# Side-chain substitutions in a minibinder against a Lactococcus DUF5085 protein

The target was a DUF5085 family protein from Lactococcus.

Target sequence: MKLEPRQLSLHNVIQFSAELDKSKPWFEQIDEAGEYFKKILMSNGYYTSGPVVFSYNPENVDSSLNIMTTIGNKVEILEDSLEHFGFIENFMVDTDYWYRHFDITEEIPYKAIEEQINSQNKKINAIYHVILKFYGETMLDLYYDVEEI

Starting binder: NDYDREYEVEAEDDHLIIYFKGEEYNYYSSETEKLKEEFEELMKLSIEELLELRDKYKNEDESKKEYLKLIRLAIIFKSQ

Here is the predicted structure of the unmutated complex.
């Protein structure tokens, strides 16, 4: 499996924790939650500027879901409206382990990627998924945040 | 370099292999030689033509589901 070096760099990130019904297909739940999140932000005077990104590792039983996007109107942000969300001014993942998943209807090879990363004496801390949409089709870019063992 | 954006398709017995920008995508199906030929023809079309084909086949019967999936893949690859 070819994993590539890439950098994910986002500015003015708003994030929230979400719950998944793990007994059901998870991507549709996340995609809907992300779109709803953007609508709530716009209803509260924020303008979303970037993609929906989520962190989740289905191979880790303790993994929680975090959903994030970027806002473009920093001068119009009210601090009280942010107190219920996480805010990250500068978010960056610099990784040697980037993977593009072209067909959202096919299974993502999480186990195979993890085995390759572990074989290089590294441990996965998080998997950041960028949702990319083109003409109504969806693909995902995966950025693996890892640390040396 | 335009050659770095080119693709190659190989048909195996039980899957189609699409190589694009050093990435490998595997599409599991039967009759993979037929699917290879169809995908190569779809990749000759413009985005506008592919969108029209997707709309035409969107609610077609079961026999066209694989062709629709190839159309969607072609849209993704041409959007890169």
């Amino acid at each position: 499996m070819k994993l590539e070096p890439r950098q994910l760099s986002l500015h003015n990130v708003i994030q929230f924790s979400a719950e998944l019904d793990k007994s059901k297909p998870w991507f549709e739940q996340i995609d809907e939650a992300g779109e709803y999140f953007k609508k709530i932000l716009m209803s509260n005077g924020y303008y979303t500027s970037g993609p929906v990104v989520f962190s989740y590792n289905p191979e880790n039983v303790d993994s929680s879901l975090n959903i994030m996007t970027t806002i473009g109107n920093k001068v119009e942000i009210l601090e009280d409206s942010l107190e219920h969300f996480g805010f990250i001014e500068n978010f960056m993942v610099d990784t040697d382990y980037w993977y593009r998943h072209f067909d959202i209807t096919e299974e993502i090879p999480y186990k195979a990627i993890e085995e390759q990363i572990n074989s290089q004496n590294k441990k996965i801390n998080a998997i950041y998924h960028v949702i990319l949409k083109f003409y109504g089709e969806t693909m995902l870019d995966l950025y693996y945040d890892v640390e040396e063992i | 370099n335009d050659y770095d954006r080119e693709y190659e398709v190989e048909a195996e017995d039980d899957h189609l292999i699409i190589y694009f920008k050093g990435e490998e995508y595997n599409y599991y199906s039967s009759e993979t030689e037929k699917l290879k030929e169809e995908f190569e023809e779809l990749m000759k079309l413009s985005i506008e033509e592919l969108l029209e084909l997707r709309d035409k086949y969107k609610n077609e019967d079961e026999s066209k589901k694989e062709y629709l999936k190839l159309i969607r893949l072609a849209i993704i690859f041409k959007s890169q």

All structures here were computer models of binder and target together, and all outcomes were predictions drawn from them, not measurements.

## Trial 1: G22Y/I47A

Binder G22, in a loop, grazed target K2, while I47, in helix 2, rested against target Y135. Judged against the starting design, the variant's predicted hold was looser. It could not be placed reliably on the target. Tyrosine may have strained a loop suited to glycine, or alanine may have left Y135 poorly covered. Neither substitution was kept.

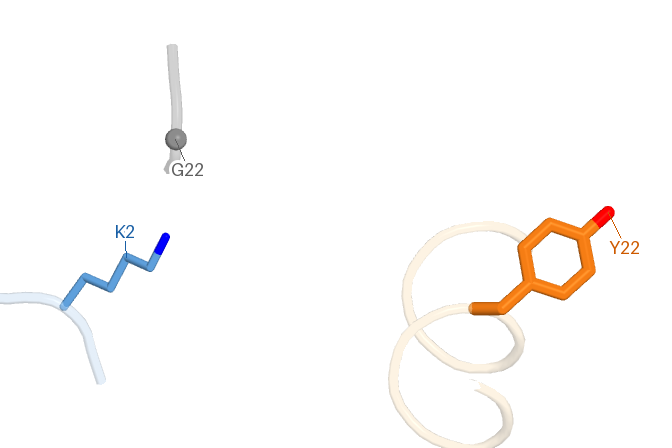
G22Y near target K2, with the variant laid onto the earlier design's pose; close-ups show the old side chain gray, the new one orange and target residues blue. Only one of the repeated predictions is pictured each time, with dashes for its possible hydrogen bonds; the text goes by what most predictions agree on, which may be fewer bonds.

## Trial 2: S79A

Binder S79, in helix 3, lay against target F134. The predicted verdict on S79A was an improved binder. Alanine retained that contact and also met target Y135. A methyl group probably suited these aromatic rings better than a hydroxyl, which is costly to shield from water, and alanine also favors helices. This variant became the current lead.

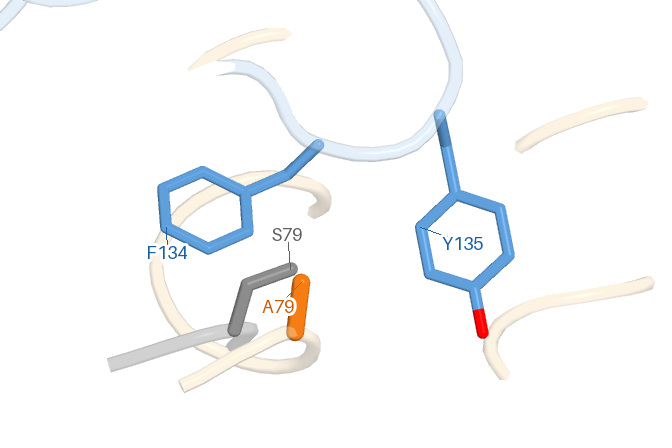
S79A with target F134 and Y135.

## Trial 3: L73I

Binder L73, in helix 3, leaned on target F102. For L73I, predicted binding was lower than for the current lead. Isoleucine only brushed the ring. Although the same size as leucine, it branches nearer the backbone, so shape seemed to matter as well as hydrophobicity. L73 stayed.

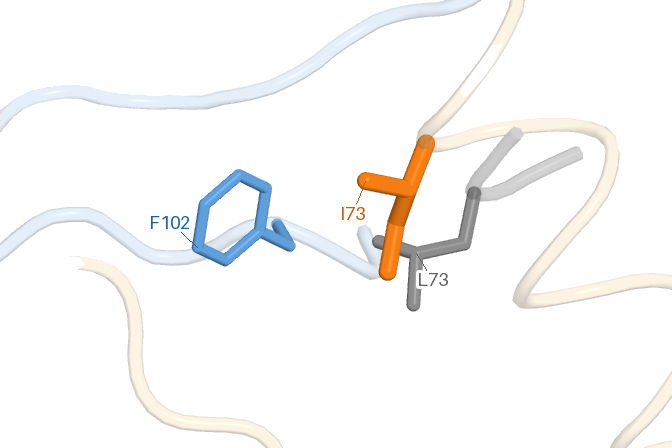
L73I with target F102.

## Trial 4: R72K

Binder R72, in helix 3, lay along target E137 and formed a salt bridge with it. R72K was predicted to bind neither more tightly nor more loosely than the current lead. Lysine still touched E137, but its salt bridge went to target D103. Either long, positive side chain apparently suited this acidic patch. Arginine was retained.

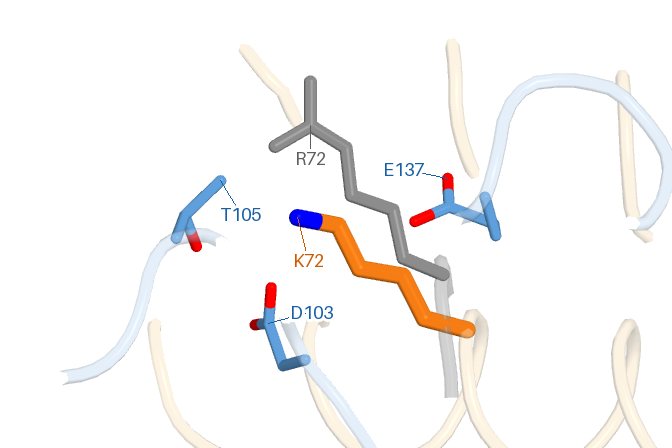
R72K with target D103, T105 and E137.

## Trial 5: E24Y/I76H

Binder E24, in strand 3, touched target K2 and formed a salt bridge with it. I76, in helix 3, nestled against target F102 and E137. The computed outcome, compared with the current lead, was a large loss, and no dependable binding arrangement emerged. Removing the charge pair and placing a polar ring beside F102 were both plausible causes. Both substitutions were dropped.

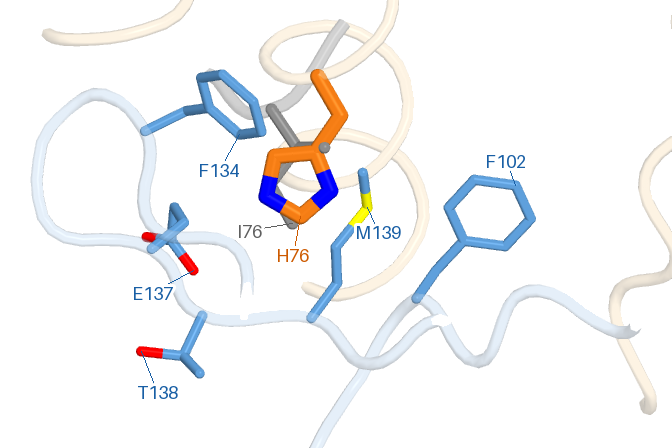
I76H with target F102, F134, E137 and M139.

## Trial 6: I76A/A79S

In the binder's helix 3, I76 contacted target F102 and E137, and A79 contacted target F134 and Y135. Judged against the current lead, the variant's predicted hold was far looser, and its position on the target was uncertain. The starting design had docked with S79, so suspicion fell mainly on I76A, which removed much of the hydrophobic bulk beside F102. Neither change was adopted.

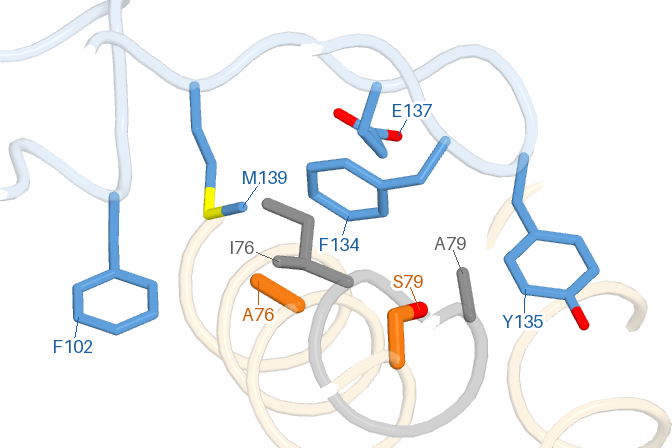
I76A and A79S with target F102, F134, Y135, E137 and M139.

## Trial 7: F77P

Binder F77, in helix 3, sat against target F102. The predicted verdict on F77P was a severely impaired binder, with no trustworthy model of the complex. Proline removed an aromatic contact and, lacking a backbone NH, probably also distorted a helix that carried much of the interface. F77 stayed.

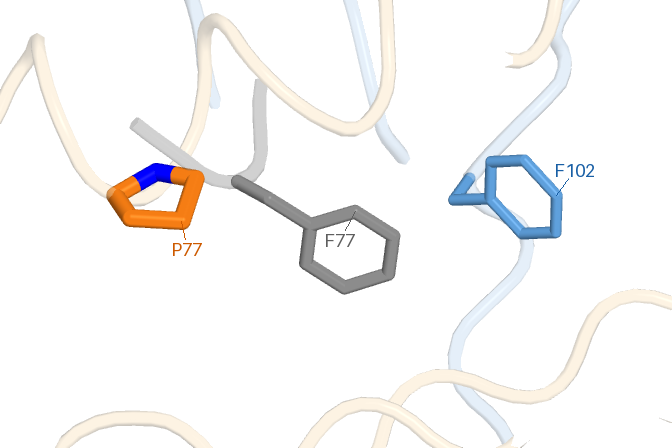
F77P with target F102.

## Trial 8: E23A/R72H

Binder E23, in strand 3, formed a salt bridge with target R6 but also sat near the like-charged target E4. Binder R72 was paired with target E137. For E23A/R72H, predicted binding was higher than for the current lead.

A23 tucked against target W98, R100 and F102. H72 touched target D103 and E137, hydrogen-bonding to E137 and to the backbone of F102. Elsewhere, binder Y25 gained contact and a hydrogen bond with target E106, and binder K69 gained a salt bridge to D103. Removing the glutamate may have eased repulsion and allowed a closer fit, though the two substitutions' effects could not be separated. Both entered the current lead.

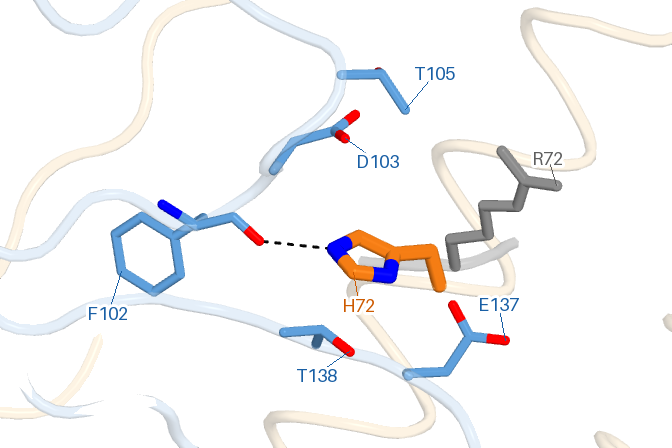
R72H with target F102, D103, T105, E137 and T138.

## Trial 9: N26I/H72R

Binder N26, in strand 3, had no persistent contact with the target, while H72 hydrogen-bonded to target E137 and the F102 backbone. The pair was predicted to make a tighter binder than the current lead.

The restored arginine formed salt bridges with target D103 and E137, although binder I76 lost a contact with target M139. I26 made no lasting contact either. Better charge pairing could explain the gain, but so could isoleucine's preference for strands. Both substitutions were carried forward.

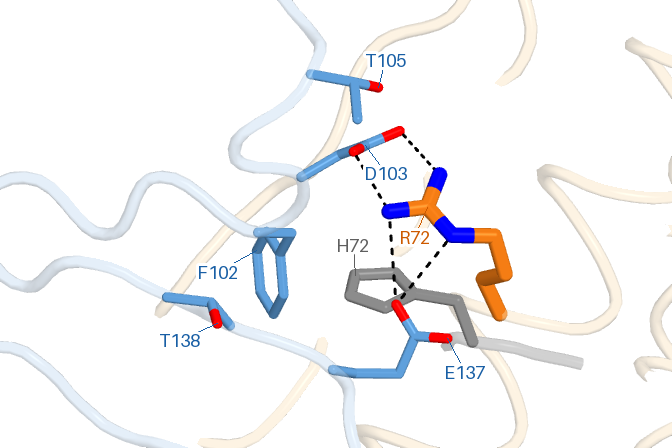
H72R with target F102, D103, T105, E137 and T138.

## Trial 10: R54Y/R72Q

Binder R54, in helix 2, hydrogen-bonded to the backbone of target Y135 and formed a salt bridge with target E137. Binder R72 bridged target D103 and E137. The computed outcome, relative to the current lead, was a large loss, with no convincing docked structure. Both positive partners of E137 had been removed together, which likely left the acidic patch poorly matched. Both arginines stayed.

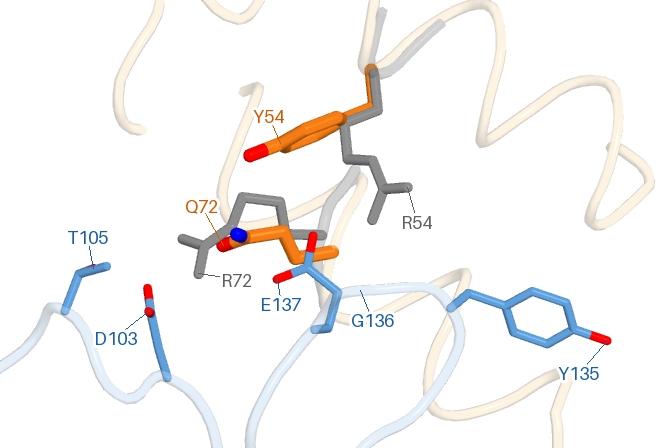
R72Q and R54Y, with the variant laid onto the earlier design's pose, beside target D103, T105, Y135, G136 and E137.

## Trial 11: R72L/F77V

In the binder's helix 3, R72 paired with target D103 and E137, and F77 met target F102. Judged against the current lead, this variant's predicted hold was much looser, and its placement was unreliable. Leucine could not pair with carboxylates, and valine offered F102 less surface than phenylalanine, so either might have been responsible. Neither was kept.

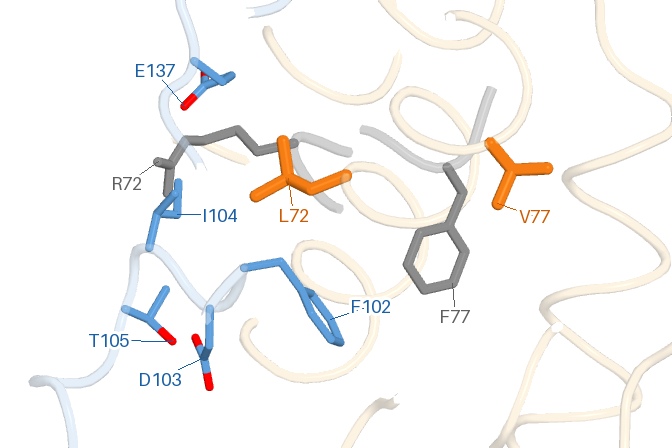
R72L and F77V with target F102, D103, I104, T105 and E137.

## Trial 12: K36V

Binder K36, in helix 1, made no sustained contact with the target. The predicted verdict on K36V was an equivalent binder. Valine made none either, which probably explained why losing a charge here mattered so little. The current lead was unchanged.

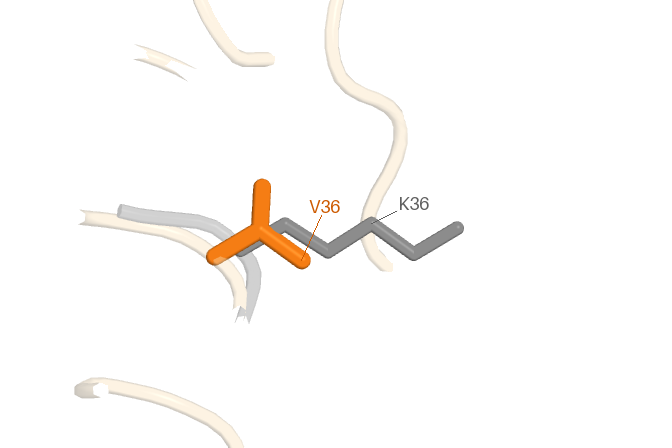
K36V, with no target residue close enough to be drawn.

## Trial 13: H15E

Binder H15, in strand 2, had no regular partner on the target. For H15E, predicted binding held steady. Glutamate found no partner either, and its negative charge was presumably too remote from the target's acidic residues to matter. H15 was retained.

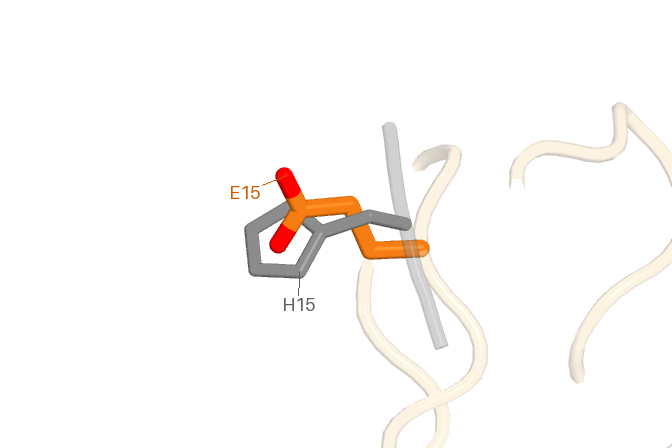
H15E, with no target residue near enough to be shown.

## Trial 14: R72M

Binder R72 lay against target E137 and formed salt bridges with both it and target D103. R72M was predicted to make a far looser binder than the current lead, and the complex could not be modeled with confidence.

This trial isolated position 72. Methionine is long and flexible like lysine, which had been tolerated, but has no charge and hydrogen-bonds poorly. The site therefore seemed to need a side chain able to engage carboxylates, as arginine, lysine and histidine had done. R72 stayed.

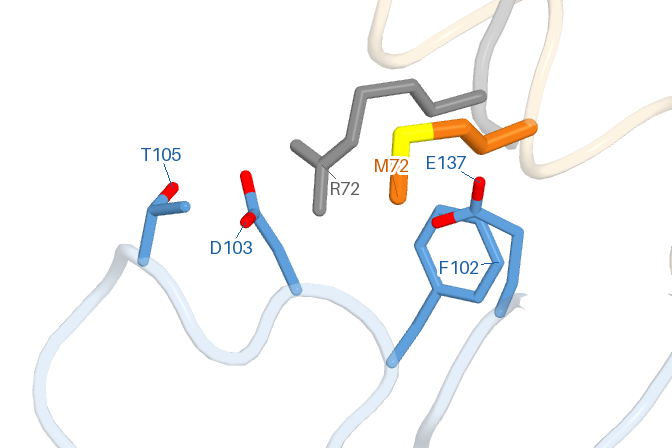
R72M with target F102, D103, T105 and E137.

## Trial 15: Q80M

Binder Q80, the C-terminal residue, hydrogen-bonded to target R100 and touched target F134. The computed outcome for Q80M, against the current lead, was a gain. Methionine gave up the hydrogen bond, kept F134 and reached target M139. Covering this nonpolar surface was probably worth more than a hydrogen bond at the chain's end, where water could compete. M80 joined the current lead.

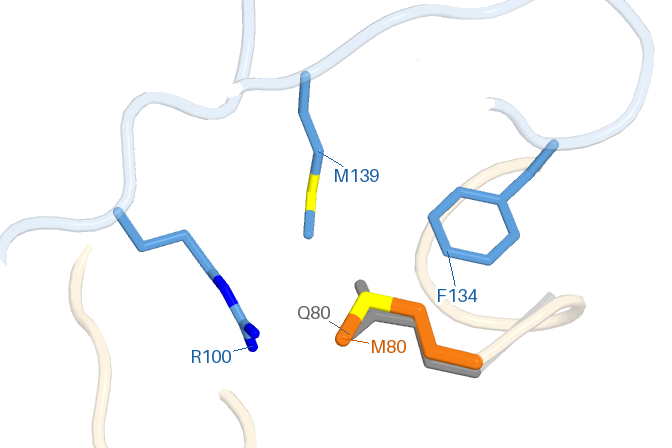
Q80M with target R100, F134 and M139.

## Trial 16: K36V

Binder K36, still without a lasting target contact, was again replaced by valine, now alongside M80. Judged against the current lead, the predicted hold was neither firmer nor looser. Valine again stayed out of the interface, consistent with trial 12, and was not adopted.

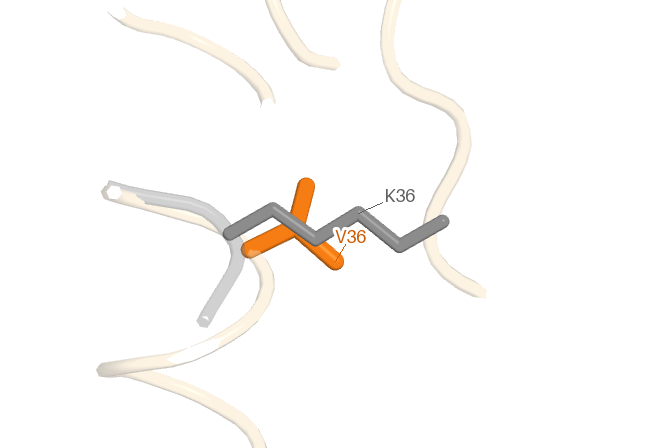
K36V, with no target residue within drawing range.

## Trial 17: A23N/I47V

Binder A23 fitted against target W98, R100 and F102, and binder I47 against target Y135. The predicted verdict on the pair was an impaired binder.

N23 still touched W98 and F102 and hydrogen-bonded to R100, while V47 still met Y135. However, binder E24 lost target K2, and binder Y25 lost its contact and hydrogen bond with target E106. The larger asparagine may have displaced strand 3, though the shorter valine could also have contributed. Neither was kept.

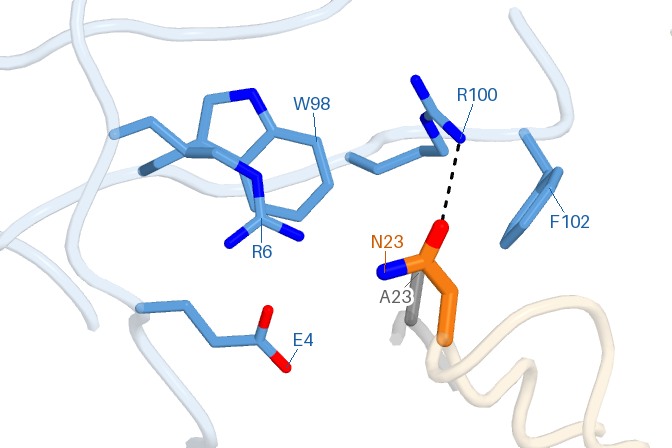
A23N with target E4, R6, W98, R100 and F102.

## Trial 18: A23K/E48D

Binder A23 touched target W98, R100 and F102, whereas E48, in helix 2, had no consistent target contact. For A23K/E48D, predicted binding was far lower than for the current lead.

K23 retained only F102, and D48 remained without a partner. Binder Y25 again parted from target E106, and binder K69 lost its salt bridge to target D103. A long, positive side chain near R100 was the likelier cause, although aspartate might also have weakened helix 2. Both substitutions were discarded.

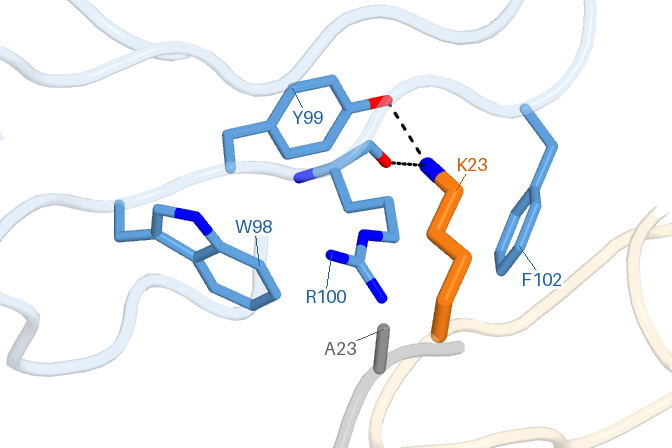
A23K with target W98, Y99, R100 and F102.

## Trial 19: F20Y/E24R

Binder F20, in strand 2, skimmed target F102, and binder E24 rested against target K2. The pair was predicted to make a much looser binder than the current lead.

Y20 made fuller contact with F102, but R24 only grazed K2 and F102. The links from binder Y25 to target E106 and from binder K69 to target D103 disappeared. Arginine may have been repelled by K2, or the added hydroxyl may have shifted the strands. Neither substitution was kept.

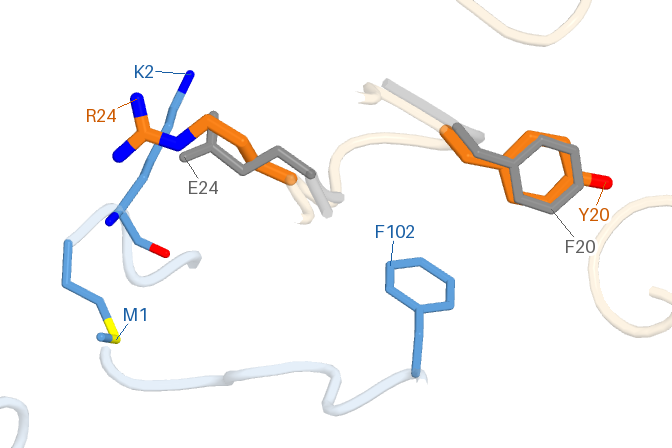
E24R and F20Y with target M1, K2 and F102.

## The resulting design

The best design was the lead from trial 15, carrying E23A/N26I/S79A/Q80M. It was predicted to bind far better than the starting design, and its interface was modeled with confidence.

Final binder: NDYDREYEVEAEDDHLIIYFKGAEYIYYSSETEKLKEEFEELMKLSIEELLELRDKYKNEDESKKEYLKLIRLAIIFKAM

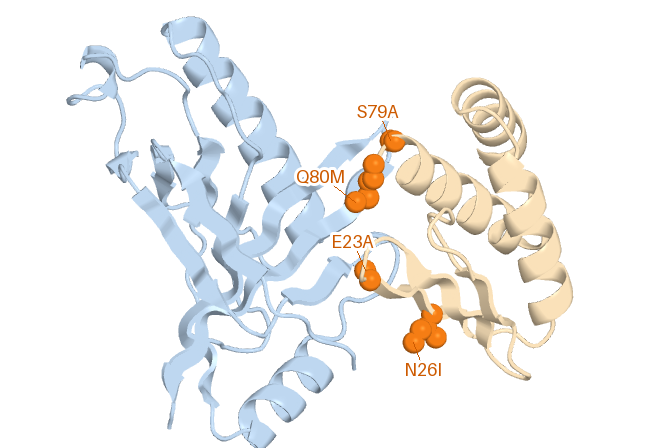
The whole final complex, with the target pale blue, the binder pale orange and side chains that differ from the start as orange spheres.

## What the predictions favored

The predictions favored nonpolar cover for the target's aromatic residues. Target F102 was surrounded by binder A23, Y25, L73, I76 and F77. Target Y135 was met by binder I47, L51, I75 and A79, while target F134 and M139 accommodated M80. Single substitutions supported leucine at 73, alanine at 79 and methionine at 80.

The target's acidic D103, E106 and E137 favored positive partners, supplied by binder R54, K69 and R72, with a further hydrogen bond from binder Y25 to E106. Position 72 gave the clearest evidence, since lysine matched arginine while methionine fared far worse. On strand 3, the better designs had a small alanine at 23 and kept glutamate at 24 near target K2, although these preferences came only from paired substitutions.

The predictions argued against nonpolar residues at binder position 72 and proline at 77 and, less certainly, against larger residues at 23, arginine at 24, and shrinking or polarizing I76. The substitutions tried at 15 and 36, away from the interface, made little predicted difference.